# Fitting a minibinder to a hypothetical Streptomyces protein

How can a small protein grip a surface that is part β-strand and part loop, with greasy side chains interspersed among glycines and charged groups? Covering nonpolar groups is favorable, but any polar group that loses its water needs a new partner. That is the problem posed by this site on a hypothetical protein from Streptomyces.

Target sequence: MSLNGPAIRATVFLSEGDTWQGRPLHDEIIRRARQRGLAGATLSRGTEGFGRPSALHTDRLLSFSDDLPLVITIIDVEDRLRSFLAGAEHLLADCLVVLDEVHAFRIAGDGDG

The starting minibinder, 89 residues long: SNSSSKDKPTLGIIAYDKDGNIVNIPLYELEPIPDIYKELLKEFQKREDDMKAKGIVKVNAYYYDPVKDELWKYEFDVNKGTMKQTQLR

Modelled complex:
Amino acid sequence: MSLNGPAIRATVFLSEGDTWQGRPLHDEIIRRARQRGLAGATLSRGTEGFGRPSALHTDRLLSFSDDLPLVITIIDVEDRLRSFLAGAEHLLADCLVVLDEVHAFRIAGDGDG
Amino acid sequence: SNSSSKDKPTLGIIAYDKDGNIVNIPLYELEPIPDIYKELLKEFQKREDDMKAKGIVKVNAYYYDPVKDELWKYEFDVNKGTMKQTQLR
């Protein structure tokens, strides 16, 4: 499937230590996105932090400090993306999921199929 | 620790270098902050030199307030030291 024009980007915030049925949650989300043939799904890992903001207080970080923060970015046309998110609701129940409108196009290559 | 987080805001932060690579993704549960825009701007401006040294050019922050059911996006331009906010929900 080739994206050219309006699309939706889902940004899913999670942690490396999150699991689904004993497996890493991020692996399951990516596997399902691939199985549905979504146009794009990318896992990004934090490399460095700039610490806790001194002006922003938290009672705790979300997990024990060993978990690396992760972001999964998923892009497709709105109907396909929303259908994917609905089918994965139980995986995503405790994740912050942000939807943005984007304009997608593919630079020359074999990506039109 | 306390597990009652359904009424607490969530803050997700993504920093990008000039090539679009993600550099930092902290996720926080927060106490409510009366003026989140002002506090984020102050924090990001304080860290401008460190961010530039790491090659960071843009920071997106997403703030979800579960009491108001509001989701806000804050886009900080590291080189200009300015930020804009957009309500997403």

All structures and binding effects here are predicted by computation, and none is measured. Each trial makes one or more swaps in the parent, the best binder up to that point.

## Trial 1

What does Ile25Val do to the binder's second strand? The starting design has no reliable pose, so Ile25 has no known partners.

Predicted binding is essentially unchanged, and the parent stays. The variant cannot be placed reliably either, so little is learned about this position.

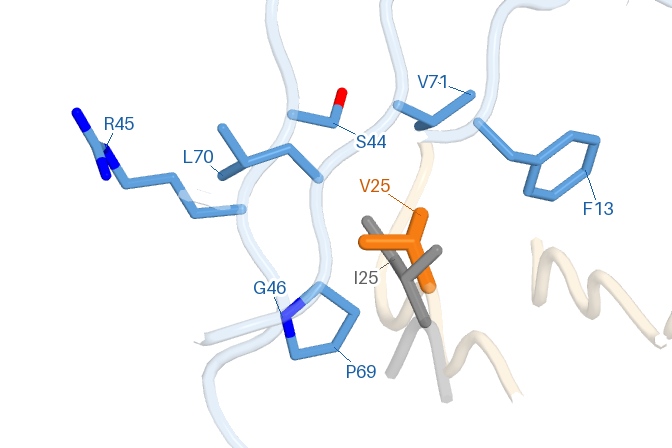
Ile25Val near target Phe13, Ser44 and Val71, with the old side chain gray, the new one orange and target residues blue, as in all the close-ups. These views use one predicted model apiece and draw its polar contacts as dashes; some don't hold up in repeat predictions, and the text doesn't count them.

## Trial 2

What follows from reversing a charge on the same strand with Glu29Lys? Glu29 likewise has no contacts that can be trusted.

The swap is expected to enhance affinity and is carried forward. A credible pose emerges, with Lys29 hydrogen-bonded backbone to backbone with target Leu62. Glutamate could make that bond too, so the contact alone does not explain the gain.

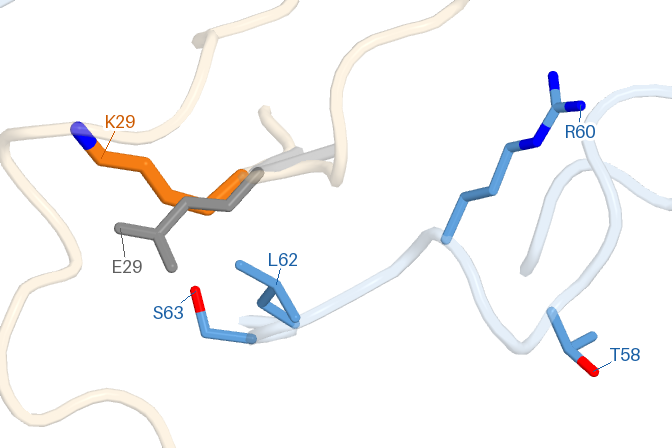
Glu29Lys beside target Arg60, Leu62 and Ser63.

## Trial 3

How do Leu30Val, Glu31Gln and Arg47Tyr fare together? In a binder loop, Leu30 rests on target Leu61, while Glu31 lies against target Arg60 and pairs with its backbone. From the helix, Arg47 touches target Phe50 and hydrogen-bonds to the backbone of Phe50 and Arg52.

Predicted binding is reduced, and the pose becomes uncertain. Disturbing two contact regions at once may be responsible, but no single swap can be blamed.

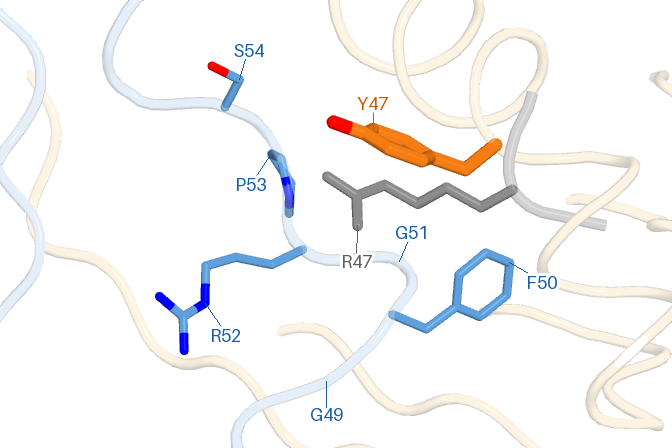
Arg47Tyr at the target loop from Gly49 to Ser54.

## Trial 4

What about Lys29Thr, Glu31Ile and Arg47Phe? Lys29 and Glu31 pair with the backbone of target Leu62 and Arg60, and Arg47 bonds to the target's Phe50 loop.

The set is expected to reduce affinity sharply, and no dependable pose remains. Threonine and isoleucine branch close to the backbone and might disturb its pairing, though their effects cannot be separated from that of Arg47Phe.

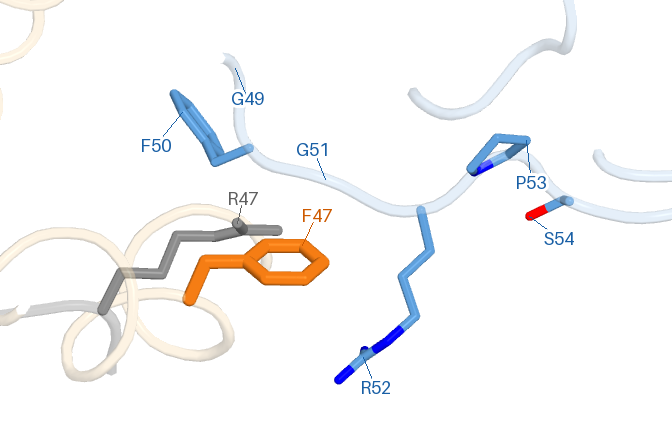
Arg47Phe near target Phe50, Gly51 and Arg52.

## Trial 5

Does Lys8His matter, in a binder loop where the lysine leans on target Leu62?

Predicted binding stays about level, so Lys8 remains. Histidine touches the same leucine, suggesting that this contact needs some side-chain surface more than a full positive charge.

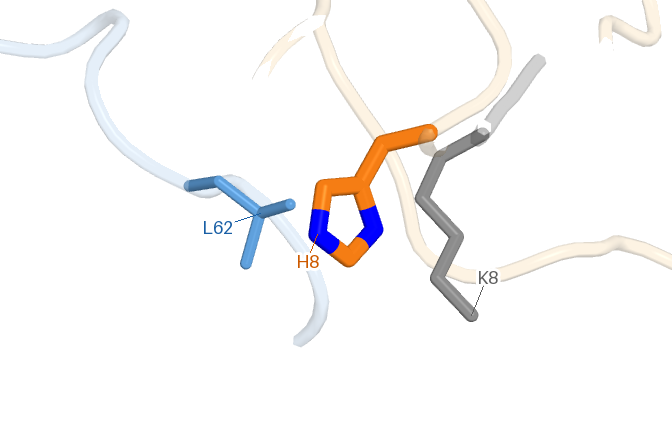
Lys8His next to target Leu62.

## Trial 6

What happens with Gly12Asp in the binder's first strand, where the glycine just grazes target Phe13 and Leu96?

This swap is expected to reduce affinity, and the binder no longer docks convincingly. Aspartate probably brings both bulk and a poorly solvated charge into a nonpolar spot.

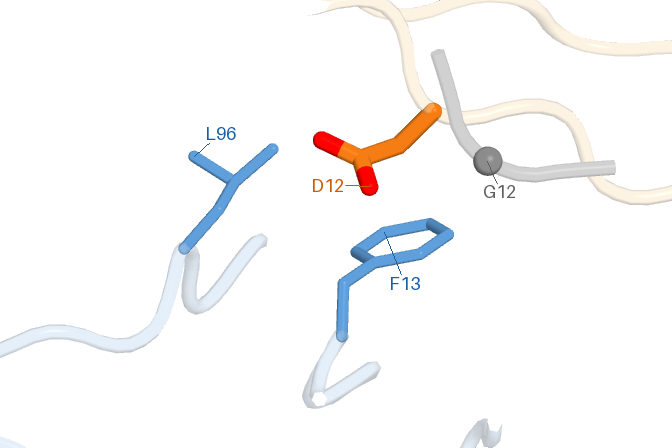
Gly12Asp facing target Phe13 and Leu96.

## Trial 7

How does the binder respond to Ile22Phe, at a loop residue that sits against target Ser44?

Predicted binding is reduced, with no trustworthy pose. The flat ring may fit this setting less well than isoleucine, but without new contacts the cause stays open.

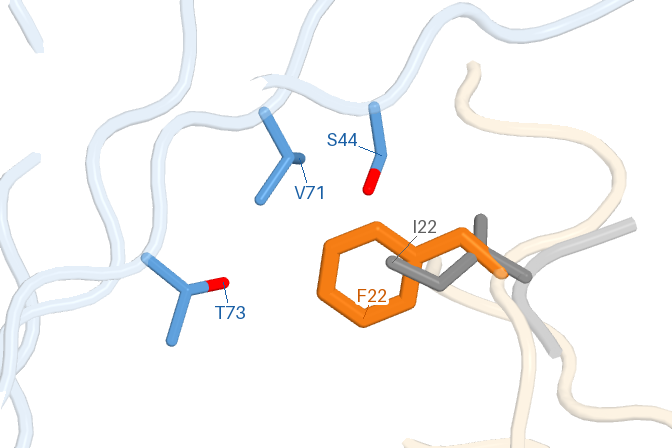
Ile22Phe, laid onto the parent's pose, near target Ser44, Val71 and Thr73.

## Trial 8

What comes of Glu31Asp, Glu43Tyr and Lys73Met? Glu31 pairs with target Arg60. Glu43, on the helix, touches target Pro53 and Ala55 and hydrogen-bonds to the backbone of Ser54 and Ala55. Lys73, on the fourth strand, forms a salt bridge with target Asp100 but lies near the like charge of Arg9.

Together they are expected to reduce affinity, and the pose is unresolved. Losing a carboxylate suited to backbone NH groups, or losing the salt bridge, could each contribute.

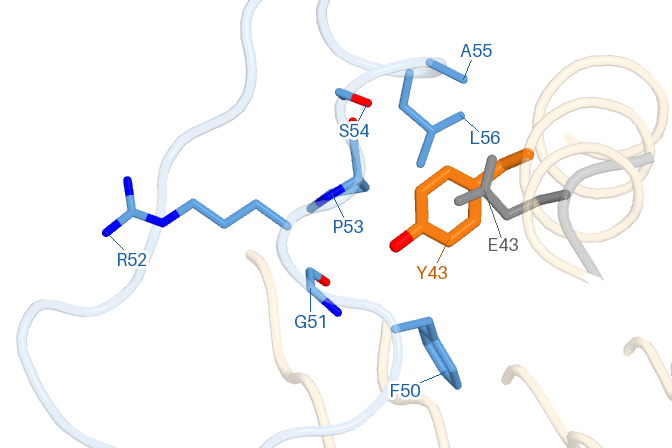
Glu43Tyr beside target Pro53, Ser54 and Ala55.

## Trial 9

What is the effect of Asn2Tyr, Tyr28Phe and Leu71Gly? Asn2 has no lasting partner. Tyr28, on the second strand, hydrogen-bonds to the backbone of target Gly51 and nestles against Pro53, Leu61 and Phe64. Leu71, on the fourth, covers target Val98.

Predicted binding is greatly reduced, and the binder cannot be placed reliably. Phenylalanine lacks tyrosine's hydrogen-bonding hydroxyl, while glycine removes packing and may weaken the sheet. Either could be costly.

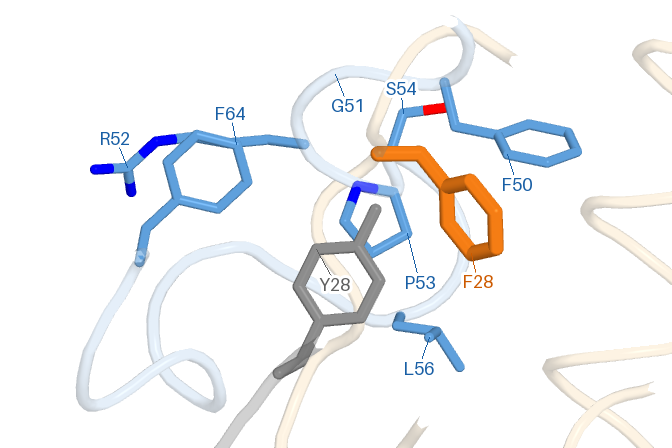
Tyr28Phe, laid onto the parent's pose, among target Gly51, Pro53 and Phe64.

## Trial 10

What does Pro26Gly do in the second strand, where the proline ring presses on target Phe50?

It is expected to enhance affinity greatly, and the variant becomes the parent. Gly26 only brushes target Phe13, Phe50 and Pro69. Its neighbor Ile25 leaves target Gly46 and gains a backbone-to-backbone hydrogen bond with Phe50, which binder Phe44 now touches as well. Removing the rigid ring probably lets the strand settle against the target loop.

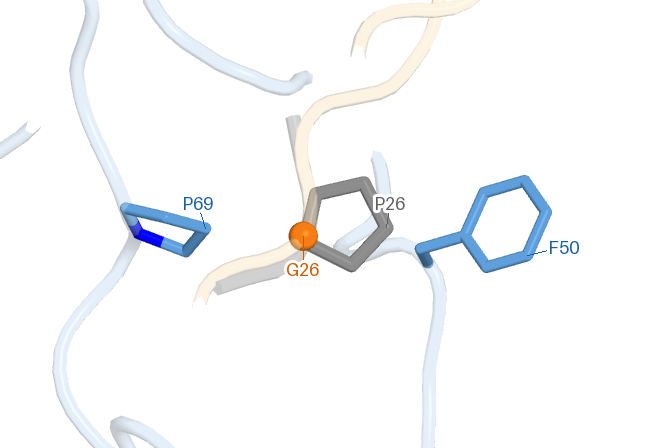
Pro26Gly near target Phe50 and Pro69.

## Trial 11

Does Tyr64Phe register on the third strand, where the tyrosine lies on target Leu96?

Predicted binding is about the same, and Tyr64 stays. Phenylalanine meets Leu96 only lightly, and binder Lys46 loses a hydrogen bond to target Ser54. Neither difference appears to matter much.

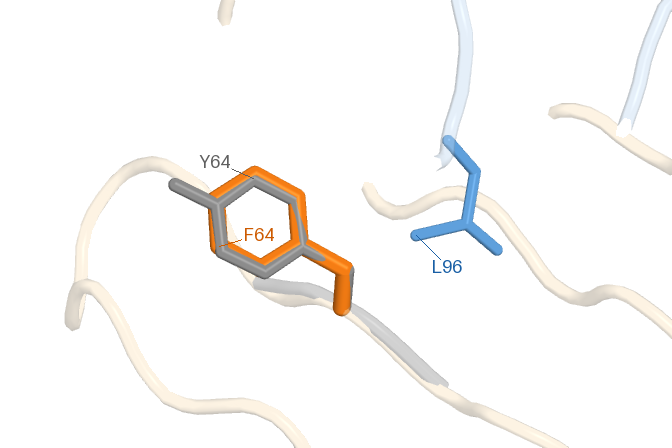
Tyr64Phe beside target Leu96.

## Trial 12

What about Ser4Ala, near the binder's N-terminus, where the serine has no persistent target contact?

No real change in affinity is expected, and the parent stands. Alanine finds no partner either, as suits a position away from the interface.

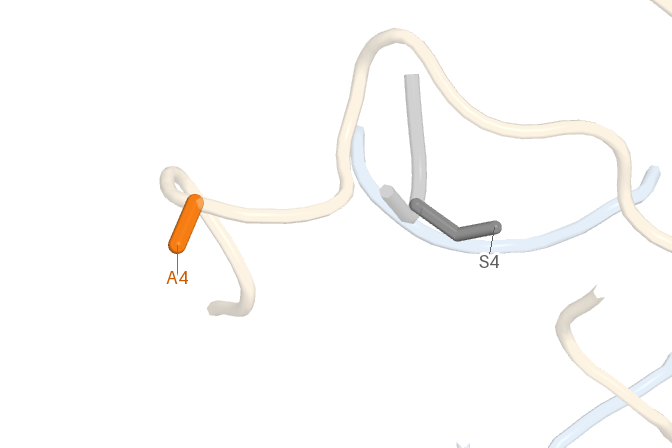
Ser4Ala, with the old binder laid onto the new pose and no target residue close enough to draw.

## Trial 13

How do Glu31Ile, Pro34Phe and Tyr62Lys act together? Glu31 pairs with target Arg60 and touches Arg60 and Leu62, while Pro34, also in a loop, skims Arg60. Tyr62, on the third strand, covers target Phe13 and Val98.

A large drop in affinity is predicted, and the pose is no longer credible. Trading a ring for a charge over a greasy patch is a plausible cause, although the loop swaps may share the blame.

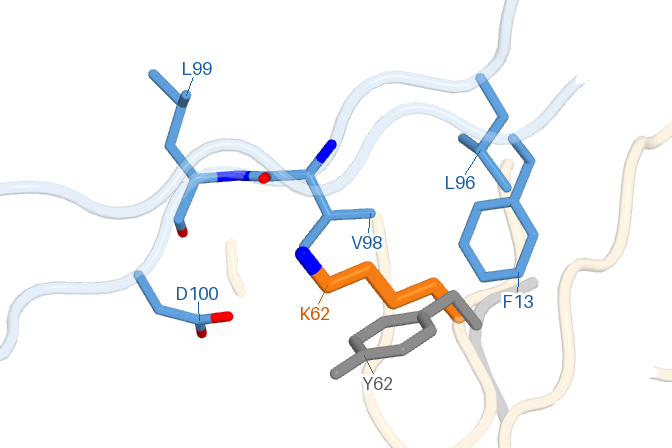
Tyr62Lys, laid onto the parent's pose, near target Phe13, Val98 and Asp100.

## Trial 14

What results from Leu27Gln, where the second-strand leucine fits against target Phe13 and Leu14?

Predicted binding is reduced. Glutamine keeps Phe13 but loses Leu14. Elsewhere, binder Ile25 regains target Gly46, and binder Lys73 approaches the like-charged target Arg9. A polar amide is probably a poorer cover for this nonpolar surface.

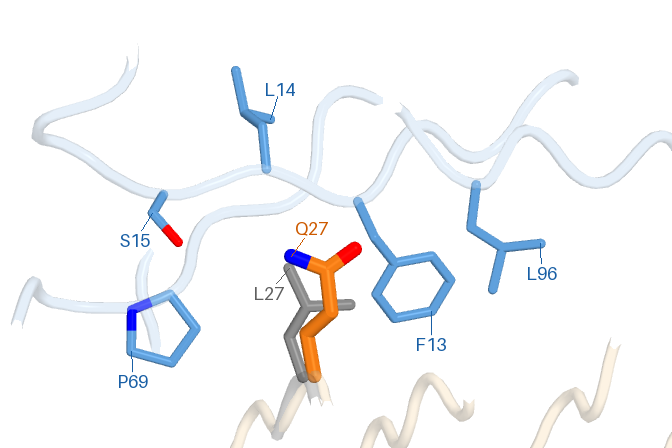
Leu27Gln at target Phe13 and Leu14.

## Trial 15

What do Val23Lys, Asn24Asp and Arg47Gly do as a group? On the second strand, Val23 grazes target Gly46, Thr47 and Glu48, while Asn24 bonds to the Glu48 backbone and touches Phe50. Binder Arg47 still touches target Phe50 and bonds to the backbone there and at Arg52.

The group is expected to enhance affinity, and all three swaps are kept. Lys23 and Gly47 have no steady partners, but Asp24 hydrogen-bonds to the backbone and side chain of target Thr47 and packs against Thr47 and Phe50. Binder Leu11, Ile13 and Ala15 gain contacts with target Pro53, Gly51 and Phe50, respectively. Binder Ile25 gives up its bond to Phe50, and Tyr28 leaves Gly51 and Pro53, bonding instead to the backbone of target Gly49 and Phe50.

The target loop seems to reseat against the binder's first strand, though no swap earns the credit alone. Arg47's bonds are evidently dispensable in this setting.

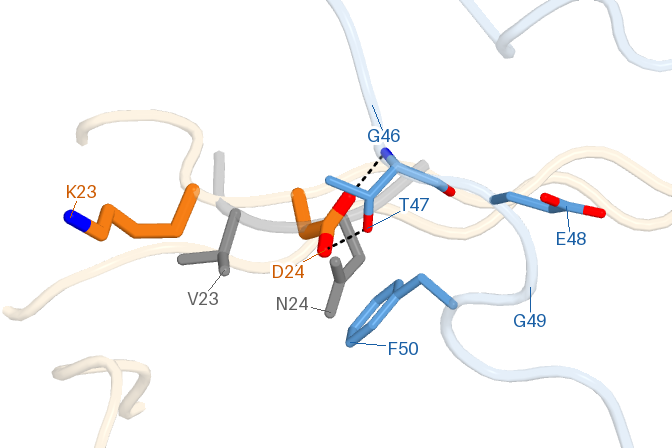
Asn24Asp and Val23Lys along target Gly46 to Phe50.

## Trial 16

How does Leu27Asn fare, with the binder's leucine still lying on target Phe13 and Leu14?

Affinity is expected to fall. Asparagine hydrogen-bonds to the Leu14 backbone but gives up the packing, and binder Glu43 loses touch with target Arg52. As with glutamine, a polar side chain seems unable to repay the lost nonpolar contact.

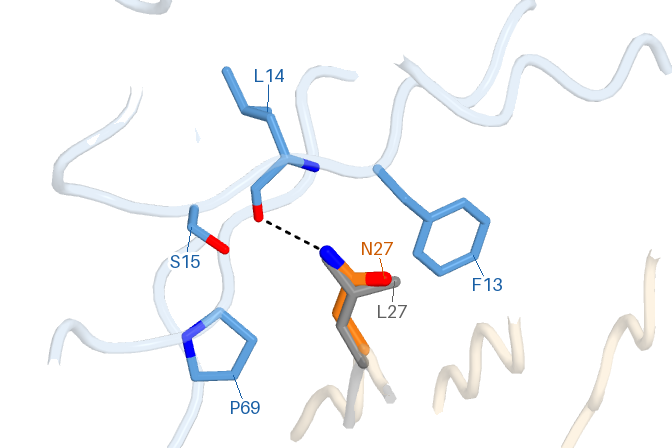
Leu27Asn near target Phe13, Leu14 and Ser15.

## Trial 17

What does Ala15Ser change in the first strand, where the alanine's methyl group meets target Phe50?

Predicted binding is reduced. Serine makes no lasting contact, and binder Leu11, Ile13 and Asp24 lose their packing on target Pro53, Gly51 and Phe50, although Leu30 picks up target Leu61. The hydroxyl probably makes a poor seat for the ring and so unsettles the loop.

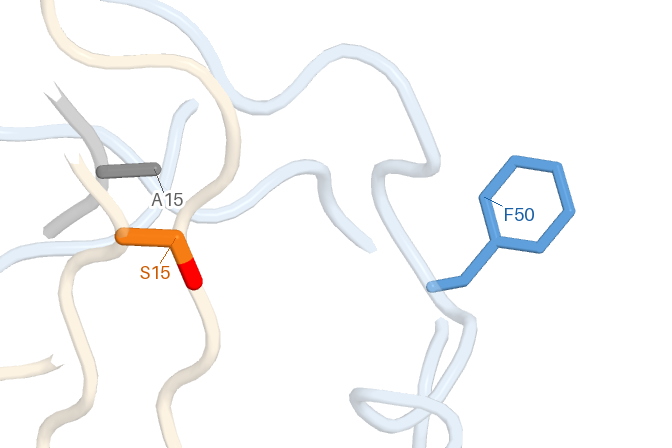
Ala15Ser beside target Phe50.

## Trial 18

What follows from Ile22Val, Leu40Gln and Met51Asp? Ile22 touches target Ser44. On the helix, Leu40 brushes target Pro53 and Met51 rests on target Phe50.

The combination is expected to reduce affinity. The pose shifts: Val22 keeps Ser44, Gln40 skims target Leu56 and His57, and Asp51 forms a salt bridge with target Arg52. Binder Tyr28 gains target Pro53 and Phe64, but Leu11, Ile13 and Asp24 lose packing on the target loop. The salt bridge may be a poor trade for that packing, though the swaps are not tested separately.

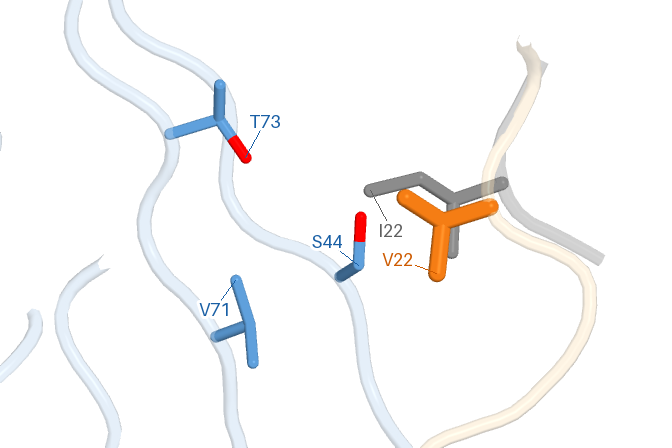
Ile22Val near target Ser44, Val71 and Thr73.

## Trial 19

How do Ile22Tyr, Tyr28Val and Glu31Asp combine? Ile22 sits on target Ser44, and Glu31 pairs with target Arg60. Tyr28 bonds to the backbone of target Gly49 and Phe50 and lies among Gly49, Arg52, Leu56 and Leu61.

Predicted binding is reduced. Tyr22 touches target Ser44 and Val71 and bonds to Thr73, so a ring can fit there. However, Val28 reaches only target Leu62, and Asp31 has no steady partner. Binder Leu30 and Glu43 gain contacts, while Leu11, Ile13 and Ile25 lose some. Removing Tyr28's ring and hydroxyl is a likely, though unproven, cause.

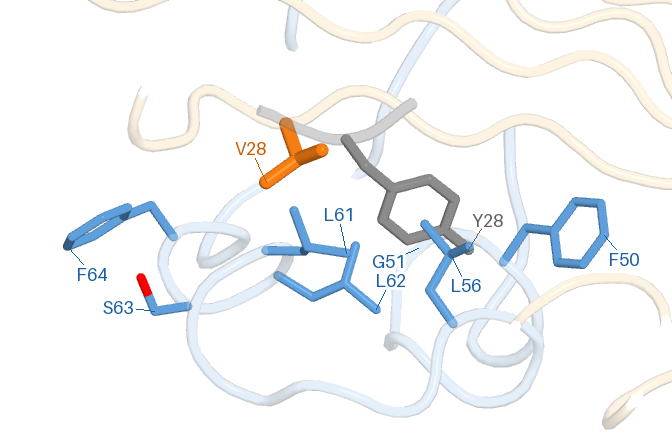
Tyr28Val among target Phe50, Leu56, Leu61 and Leu62.

## What the target wants from a binder

The best design comes from trial 15 and carries Val23Lys, Asn24Asp, Pro26Gly, Glu29Lys and Arg47Gly. Its predicted binding is far better than the start's, and its interface is modelled with confidence.

Final sequence: SNSSSKDKPTLGIIAYDKDGNIKDIGLYKLEPIPDIYKELLKEFQKGEDDMKAKGIVKVNAYYYDPVKDELWKYEFDVNKGTMKQTQLR

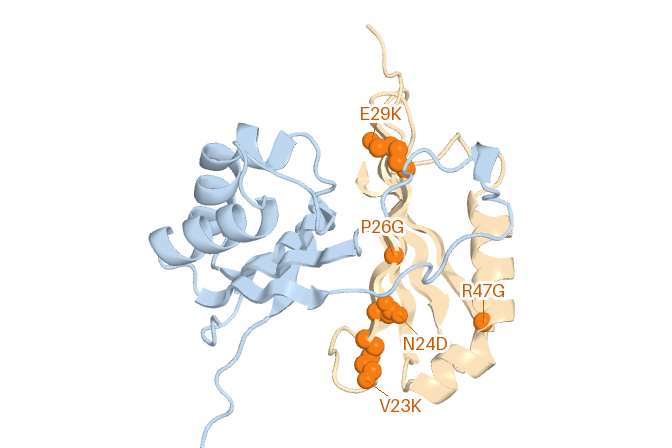
The final complex, with the target pale blue, the binder pale orange and side chains that differ from the start as orange spheres.

The predictions favor nonpolar cover for target Phe13 and its neighbors, supplied by binder Ile14, Ile25, Leu27 and Tyr62, with glycine rather than aspartate at position 12. Around target Phe50, they favor nonpolar Ile13, Ala15 and Met51, and glycine rather than proline at position 26. Single swaps support the choices at 12, 15, 26 and 27. The rest are inferred from contacts and grouped swaps.

Polar groups are favored where the target's loops offer partners: binder Asp24 at target Thr47, Tyr28 at the Gly49 and Phe50 backbone, and Glu43 at Ser54. Binder Lys29 and Glu31 pair with the backbone of target Leu62 and Arg60, with lysine preferred over glutamate at 29, and binder Lys73 meets target Asp100.

The models argue against polar side chains at binder positions 12, 15 and 27, and against phenylalanine at 22. They also urge caution with Tyr28 and Glu31, whose replacements always fall in groups expected to reduce affinity. On this target, a new hydrogen bond or salt bridge is not predicted to be enough when it comes at the cost of nonpolar packing.